# Heavy- and light-chain swaps at a helix-and-tail site on a phage protein

The target was a phage protein, and the sequence shown may be only one domain of it. The binder was an antibody Fv, a heavy and a light variable domain. Residues are numbered sequentially along each chain as shown, not by an antibody scheme.

Target sequence: MQTDMAKIRRESLRWLILLTLNNARPVGAYEGPVLSVAQSEYPDATPLEIRRELDYLADRDLVTLVKEPSGKWFADLTRYGTDVAEYTIDCEPGIARPKKYW

Starting design: VH: QVQLVQSGAEVRKPGASVTVSCKTSGYSSALSVIVWVRQAPGQGLEWMGVISLFTGNTYFAQKFKGRVTLTRDTSTSTVFMELSSLRSDDTAIYYCARIKLPLEGQPGQERFEFWGQGTLVTVSS VL: DIVMTQSPLSLPVTPGEAASISCRSSQSLLDSDGDNDLDWYLQKPGQSPQLLIYLASNRATGVPHRFSGSGSGTEFTLKISRVEAEDVGVYYCMQHYHGITFGQGTKVEIK

Predicted structure:
């Protein structure tokens, strides 16, 4: 696979995570449901991939991320992440946010 | 190969409801929506509404608000359009189309879209 | 709602001649990415609509080079450099800037 395909995949997974967490508001979600959503688009998506993209989003203040002693990760949108997911603010590069078609 | 298969023709009386299904095979995608368009006999194309395959979020043309319901069944990759309180001027061919949404910041992005075969709905007394 | 106005509504053509269809929108279709949110469709007799041109000027996959689109903002044109018999049908412009609205259609037929 070429580098461009991997970039597309990472950027799409970032958006899928934001969408999933927006649907889970105001509660947030564990990584399991997030992985299930990602697998609807990328059937071979792995827990490691999701954790990498959760770290990416947390580093940019789009999500809060709790890495529990049990080994489970719990994520929720920040206010900034919510604004991105709901199109009230511009989305930074590196996230494949669709523009509205209607 | 993305392929949209719509349910068969329907006949209804005024005041009834009708549901047209649109099954998409191939891809499930957060970037895809299903757009519904109708065409009355001898008339042009008219947009009815859109549903996101991933979120189920809907947006409707003003003319059809309150009469159109769009739903999806993710397990079967099927979208349903229900039109209620039918009138004779609702007689039309109803089309679904799957459109991959363009991404922000990528001007001139290649378009992928696929159309169903159309479903004739006849409303008569 | 954005109103889309096509002209002409009927366009009889001789095979091999050029054809031109115009489409005007009631407001600018230029989006924040610099794309004009205007597409052109052909509906051949008895068929579903098929995409010809997207974002004002880009040919869809498989569309012959005799089809070209131009324009920006509120004024758009579809041109067919040499009309062939298979080009018969109704041509629609469609905006997707805010809501979705089709033009009235232009019926192209061989005279």
């Amino acid at each position: 696979m070429q580098t461009d395909m991997a970039k597309i995949r990472r950027e799409s997974l970032r958006w899928l995570i934001l969408l999933t967490l927006n649907n889970a508001r105001p509660v947030g979600a564990y990584e399991g449901p997030v992985l299930s959503v990602a697998q609807s688009e990328y059937p071979d998506a792995t827990p490691l991939e999701i954790r990498r993209e959760l770290d990416y989003l947390a580093d940019r203040d789009l999500v809060t991320l709790v890495k529990e002693p049990s080994g489970k990760w719990f994520a929720d949108l920040t206010r900034y992440g919510t604004d991105v997911a709901e199109y009230t603010i511009d989305c930074e590069p590196g996230i494949a946010r669709p523009k509205k078609y209607w | 190969q993305v392929q949209l298969v719509q349910s068969g023709a329907e006949v209804r009386k005024p005041g009834a409801s009708v549901t047209v299904s649109c099954k998409t095979s191939g891809y499930s995608s957060a970037l895809s929506v299903i757009v519904w368009v109708r065409q009355a006999p001898g008339q042009g194309l008219e947009w009815m509404g859109v549903i996101s395959l991933f979120t189920g979020n809907t947006y409707f043309a003003q003319k059809f608000k309150g009469r159109v319901t769009l739903t999806r069944d993710t397990s079967t990759s099927t979208v349903f359009m229900e039109l209620s309180s039918l009138r004779s001027d609702d007689t039309a061919i109803y089309y679904c189309a799957r459109i991959k949404l363009p991404l922000e910041g990528q001007p001139g992005q290649e378009r992928f879209e696929f159309w169903g075969q159309g479903t004739l709905v006849t409303v008569s007394s | 709602d954005i109103v889309m106005t096509q002209s002409p509504l009927s366009l009889p053509v001789t095979p091999g001649e050029a054809a031109s269809i115009s489409c005007r929108s009631s407001q600018s279709l230029l989006d924040s990415d610099g794309d004009n949110d205007l597409d052109w469709y052909l509906q051949k007799p008895g068929q579903s609509p098929q995409l010809l041109i997207y974002l004002a000027s880009n040919r869809a996959t498989g569309v012959p080079h005799r089809f070209s689109g131009s324009g920006s903002g509120t004024e758009f044109t579809l041109k067919i450099s040499r009309v062939e018999a298979e080009d018969v049908g109704v041509y629609y412009c469609m905006q997707h800037y805010h809501g979705i609205t089709f033009g009235q259609g232009t019926k192209v037929e061989i005279k």

The site posed two chemical problems side by side. One part was helical: target L16, L19 and V37 formed a greasy patch, edged by the polar residues T20, N23, S40 and E41. The other was the target's C-terminal tail, where the positive charges of R97, K99 and K100 ran into the aromatic rings of Y101 and W102. A binder therefore had to offer apolar surface, hydrogen bonds and negative charge, each in the right place. In the starting design, heavy CDR-H1 and CDR-H2 faced the helices, while CDR-H3 and the light chain held most of the tail.

Structures and outcomes alike were computed, not measured: each change in binding reflects how favourably a structure prediction model rated that mutant's interface.

## 1. Heavy P102L with heavy Q106Y

Two CDR-H3 swaps, P102L and Q106Y, had a clear consequence for complex formation with the target: a predicted gain. This mutant became the current lead. Heavy P102 had paired backbone to backbone with target K99 and packed on it; L102 kept the pairing but not the packing. Heavy Q106 had made no steady contact, whereas Y106 packed on target I8 and A96 and hydrogen-bonded to E11. Tyrosine, with both a ring and a hydroxyl, plausibly suits a spot that is part greasy and part acidic, but the swaps came together and their shares are unknown.

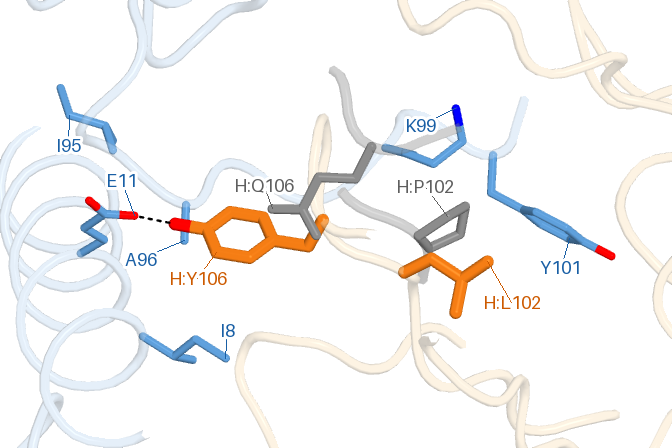
Close-up of heavy P102L and Q106Y, with old side chains in gray, new ones in orange and target residues I8, E11, I95, A96, K99 and Y101 in blue. Throughout, dashed lines are the polar contacts of just the one model drawn; only those that persist from model to model count as bonds in the text.

## 2. Heavy Y106Q with light H98S

Scoring of heavy Y106Q, which restored the original glutamine, together with light H98S in CDR-L3, placed the mutant level with the current lead in predicted binding. The lead was kept. Heavy Q106 only grazed target E11, giving up the tyrosine's packing on I8 and A96 and its hydrogen bond. Light position 98 made slight contact with target W102 before and after. The lost contacts would suggest a penalty, so they do not explain the result; Y106 may matter less than its contacts imply.

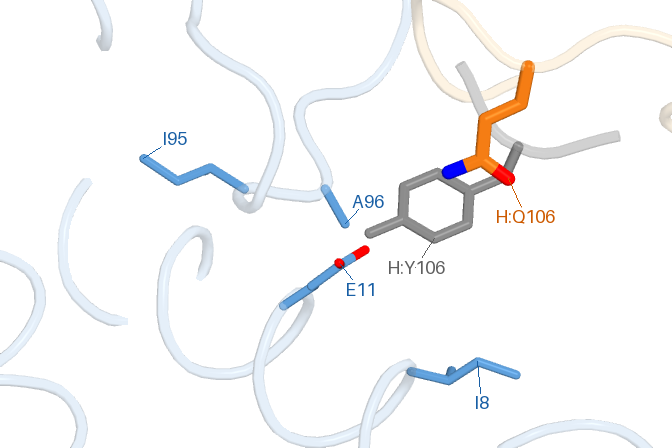
Close-up of heavy Y106Q, with target residues I8, E11, I95 and A96.

## 3. Heavy S52E with heavy F54Y

What heavy S52E and F54Y, both in CDR-H2, did to predicted binding, relative to the current lead, was improve it. Both swaps were carried forward. Heavy S52 had made no steady contact; E52 packed on target W102. Heavy F54 had packed on target L19 and V37, and Y54 kept both while adding T20 and N23. A likely reason is that tyrosine retains the aromatic ring and adds a polar group where the greasy patch meets polar residues, though E52 may have contributed too.

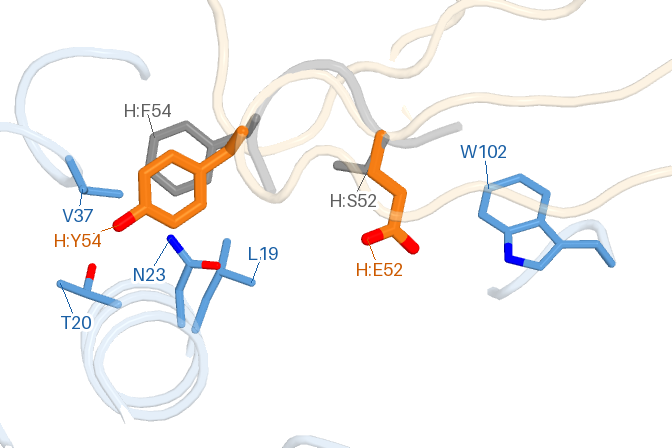
Close-up of heavy F54Y and S52E, with target residues L19, T20, N23, V37 and W102.

## 4. Heavy L101P with heavy R111K

In the computational screen, heavy L101P and R111K, both in CDR-H3, were predicted to strengthen binding, and the mutant became the current lead. The swapped residues themselves touched less. Heavy L101 had packed on target P98, Y101 and W102, but P101 packed only on Y101; heavy R111 had packed on and hydrogen-bonded to Y101, which K111 scarcely reached. The gains lay nearby: heavy L102 packed on target K99 and its backbone hydrogen-bonded to Y101, while the side chain of heavy Y27 bonded to the backbone of S40. These neighbouring contacts may account for the improvement.

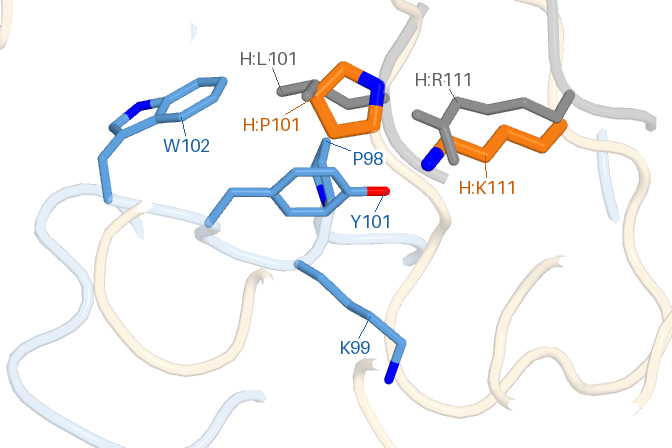
Close-up of heavy L101P and R111K, with target residues P98, K99, Y101 and W102.

## 5. Heavy Y27L with heavy L31K

With heavy Y27L and L31K in place, both in CDR-H1, predicted binding to the target was weaker than for the current lead, which stood. Heavy Y27 had packed on target S40 and hydrogen-bonded to its backbone; L27 made no steady contact. Heavy L31 had packed on target L16 and E41, while K31 packed on W15, L16 and P98. Leucine cannot replace the tyrosine's hydrogen bond, a probable part of the loss, but the lysine's share was not isolated.

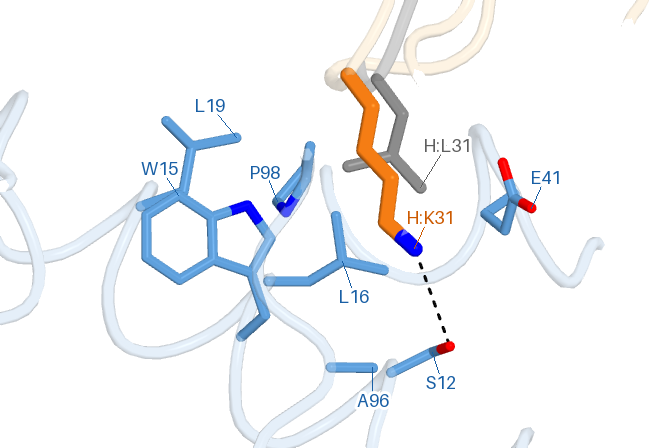
Close-up of heavy L31K, with target residues S12, W15, L16, L19, E41, A96 and P98.

## 6. Heavy Y54R with heavy E104H

For the mutant carrying heavy Y54R in CDR-H2 and E104H in CDR-H3, binding to the target probably deteriorated, and by a wide margin in the prediction. The lead was unchanged. Heavy R54 kept packing on target L19 but lost T20, N23 and V37. Heavy E104 had formed a salt bridge with target R97 and packed on R97 and K99; H104 kept only the backbone pairing with R97. Histidine, largely uncharged at neutral pH, is a poor stand-in for glutamate beside two positive residues, which may explain part of the drop.

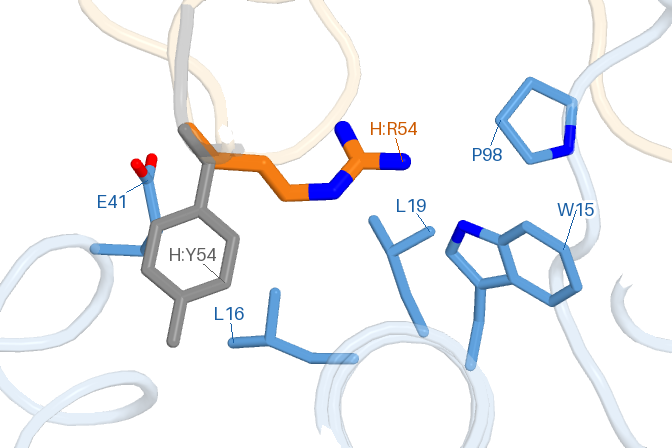
Close-up of heavy Y54R, the old binder laid onto the new pose, with target residues W15, L16, L19, E41 and P98.

## 7. Heavy A30F with heavy E104D

Heavy A30F in CDR-H1 and E104D in CDR-H3 had a marked consequence for complex formation with the target: a large predicted loss. Neither swap was kept. Heavy F30 packed on target L16, L19, V37 and E41, but the backbone hydrogen bond from position 30 to S40 disappeared. Heavy D104 preserved the negative charge yet lost the salt bridge and backbone pairing with target R97, only brushing K99. Aspartate's shorter side chain may simply not reach as glutamate's did.

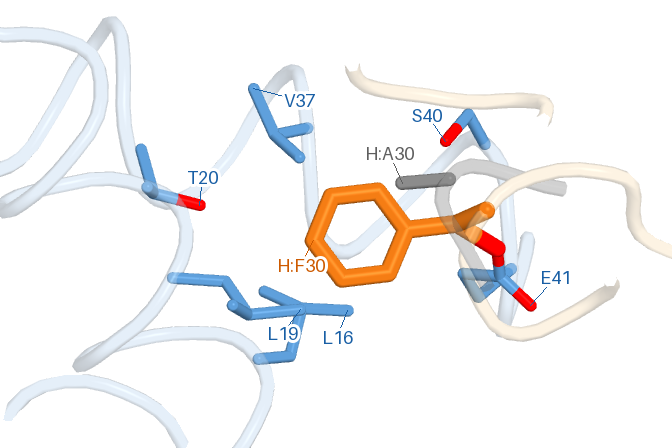
Close-up of heavy A30F, with target residues L16, L19, T20, V37, S40 and E41.

## 8. Heavy Y54S with light D31T

Scoring of heavy Y54S in CDR-H2 with light D31T in CDR-L1 placed the mutant's predicted binding far below the current lead, which remained in place. Heavy S54 made only marginal contact with target L19 and N23, in place of the tyrosine's packing on L19, T20, N23 and V37. Light D31 had formed a salt bridge with target K99; T31 hardly met it, although light D37 picked up a salt bridge there. Lost aromatic bulk and lost charge are both plausible causes.

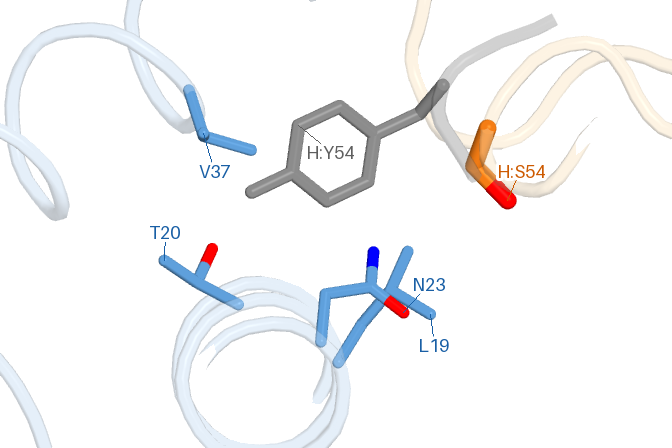
Close-up of heavy Y54S, with target residues L19, T20, N23 and V37.

## 9. Heavy L103I with light D35V

What heavy L103I in CDR-H3 and light D35V in CDR-L1 did to predicted binding, relative to the current lead, was reduce it. The lead stayed. Heavy I103 packed on target A96 and P98 just as L103 had. Light D35 had packed on target K99 and formed a salt bridge with it, whereas V35 made little contact. Valine's missing charge is the likelier reason, though a salt bridge from light D37 to K99 appeared and the isoleucine cannot be cleared.

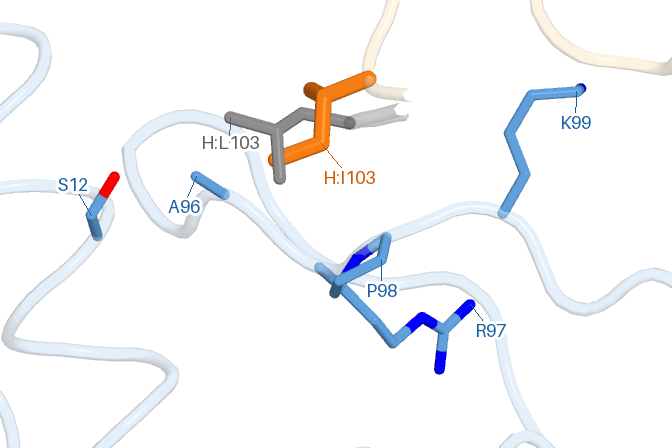
Close-up of heavy L103I, with target residues S12, A96, R97, P98 and K99.

## 10. Heavy S29N with heavy A30S

In the computational screen, heavy S29N and A30S, neighbours in CDR-H1, were predicted to weaken binding greatly. The lead was retained. Heavy S29 had hydrogen-bonded to target E41; N29 only skimmed it. Heavy A30 had offered a backbone hydrogen bond to target S40, and S30 left just glancing contacts with L16, L19, V37 and E41. Even these small changes in size and polarity may have disturbed a closely fitted stretch, but the two cannot be separated.

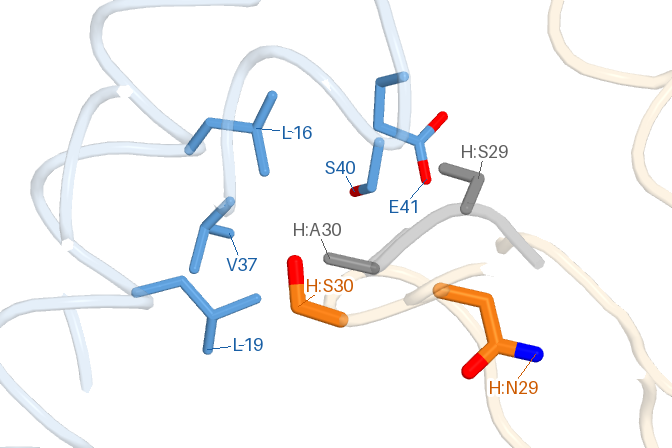
Close-up of heavy A30S and S29N, with target residues L16, L19, V37, S40 and E41.

## 11. Heavy Y59H with light L55D

With heavy Y59H in CDR-H2 and light L55D in CDR-L2 in place, predicted binding to the target was far weaker than for the current lead, so neither swap was adopted. Locally, both looked favourable. Heavy H59 still packed on target W102 and gained a hydrogen bond to it; light D55 exchanged packing on K99 for a salt bridge. Elsewhere, light D33 lost its salt bridge with K99, and heavy P101 and L102 lost contacts with Y101. The contacts do not readily explain so large a drop.

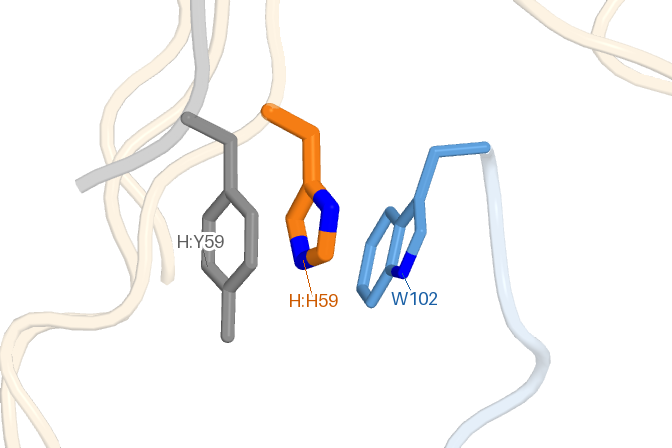
Close-up of heavy Y59H, with target residue W102.

## 12. Heavy V35G with light G99E

For the mutant with heavy V35G in CDR-H1 and light G99E in CDR-L3, predicted binding to the target probably deteriorated, and the lead held. Heavy V35 had made only faint contact with target W102, and G35 made none that lasted. Light G99 had paired backbone to backbone with target Y101; E99 lost that pairing. A bulky, charged side chain in place of glycine is a plausible cause.

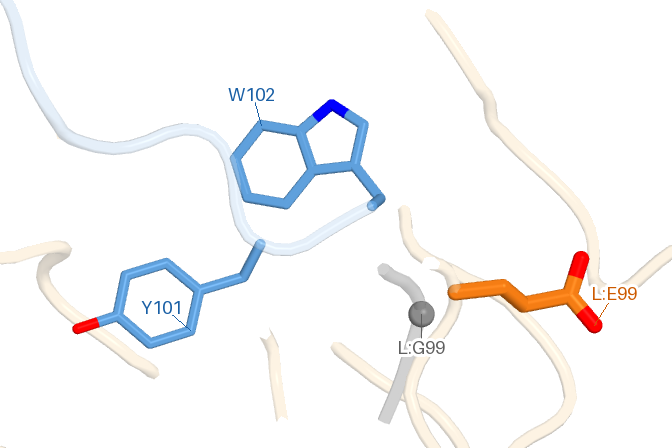
Close-up of light G99E, with target residues Y101 and W102.

## 13. Light D31N with light Y97W

Light D31N in CDR-L1 and Y97W in CDR-L3 had a severe consequence for complex formation with the target: a large predicted loss. The lead was not replaced. Light D31 had formed a salt bridge with target K99, which N31 barely met. Light Y97 had made slight contact with target K100 and Y101, and W97 made none that was steady. Asparagine is close to aspartate in size but uncharged, so the missing charge is a reasonable suspect.

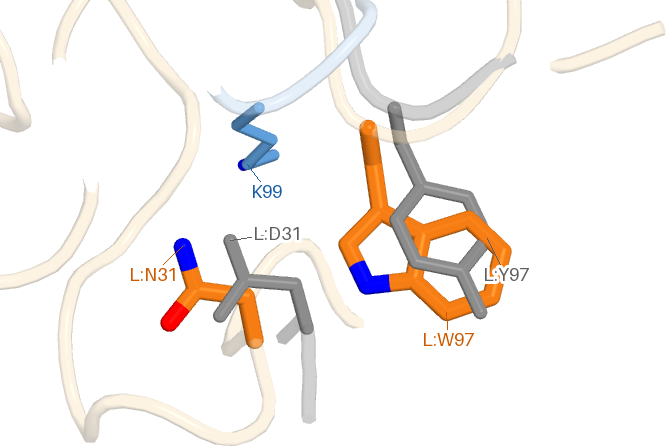
Close-up of light D31N and Y97W, with target residue K99.

## 14. Light D31T with light G99D

Scoring of light D31T in CDR-L1 with G99D in CDR-L3 placed the mutant's predicted binding far below the current lead, which was kept. Light T31 lost the salt bridge with target K99. Light D99 lost the glycine's backbone pairing with Y101, leaving weak contact with Y101 and W102. Light D37 gained a salt bridge with K99, but D33 lost one. Negative charge moved from position 31 to 99 was apparently no substitute.

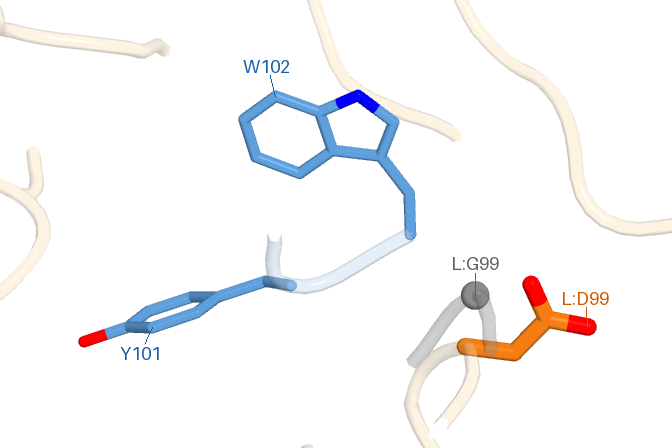
Close-up of light G99D, with target residues Y101 and W102.

## 15. Heavy A30V with heavy V35I

What heavy A30V and V35I, both in CDR-H1, did to predicted binding, relative to the current lead, was reduce it drastically. Neither was carried forward. Heavy V30 packed on target L19 and V37 but lost the backbone hydrogen bond to S40. Heavy I35 lost V35's faint touch on W102. Further off, heavy E104 lost its backbone pairing with target R97. Valine's extra bulk may have cost more than its packing returned.

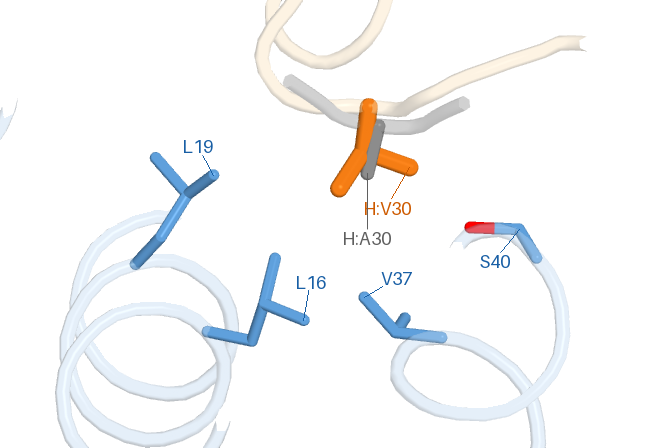
Close-up of heavy A30V, with target residues L16, L19, V37 and S40.

## The final design

The best design overall was the mutant from section 4, predicted to bind far better than the start. It carried six heavy-chain swaps: S52E, F54Y, L101P, P102L, Q106Y and R111K.

Final design: VH: QVQLVQSGAEVRKPGASVTVSCKTSGYSSALSVIVWVRQAPGQGLEWMGVIELYTGNTYFAQKFKGRVTLTRDTSTSTVFMELSSLRSDDTAIYYCARIKPLLEGYPGQEKFEFWGQGTLVTVSS VL: DIVMTQSPLSLPVTPGEAASISCRSSQSLLDSDGDNDLDWYLQKPGQSPQLLIYLASNRATGVPHRFSGSGSGTEFTLKISRVEAEDVGVYYCMQHYHGITFGQGTKVEIK

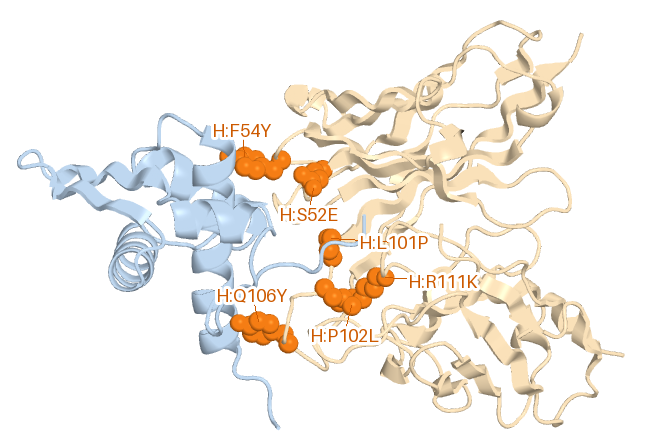
The whole final complex, target in pale blue and binder in pale orange, with side chains that differ from the start as orange spheres.

## What this target wants from a binder

Every mutant combined two swaps, so these lessons are what the predictions favor, not isolated effects.

Against the helices, heavy position 54 favors tyrosine: it replaced phenylalanine in an improved mutant, and arginine and serine both appeared in far weaker ones. Heavy position 30 favors alanine, whose backbone bonds to target S40; serine, valine and phenylalanine all coincided with large losses, even when they added packing. Heavy Y27 and S29, which hydrogen-bond to S40 and E41, are best left alone.

Against the tail, negative charge must be well placed. Heavy E104 answers target R97, and neither histidine nor the shorter aspartate served in its place. Light D31 answers K99, and mutants with asparagine or threonine there fell far behind. Light D35 probably matters in the same way. Light position 99 favors glycine, which pairs with the backbone of Y101; acidic side chains there accompanied losses. Heavy V33, V50 and Y59 supply apolar and aromatic surface to W102, though only Y59 was tested.

Heavy L102, P101 and K111 came with gains, but their separate merits are unresolved, and Y106 appears optional. The predictions advise against trading charge for neutrality beside K99, adding bulk at heavy position 30, or counting a new contact as a gain when it costs established ones.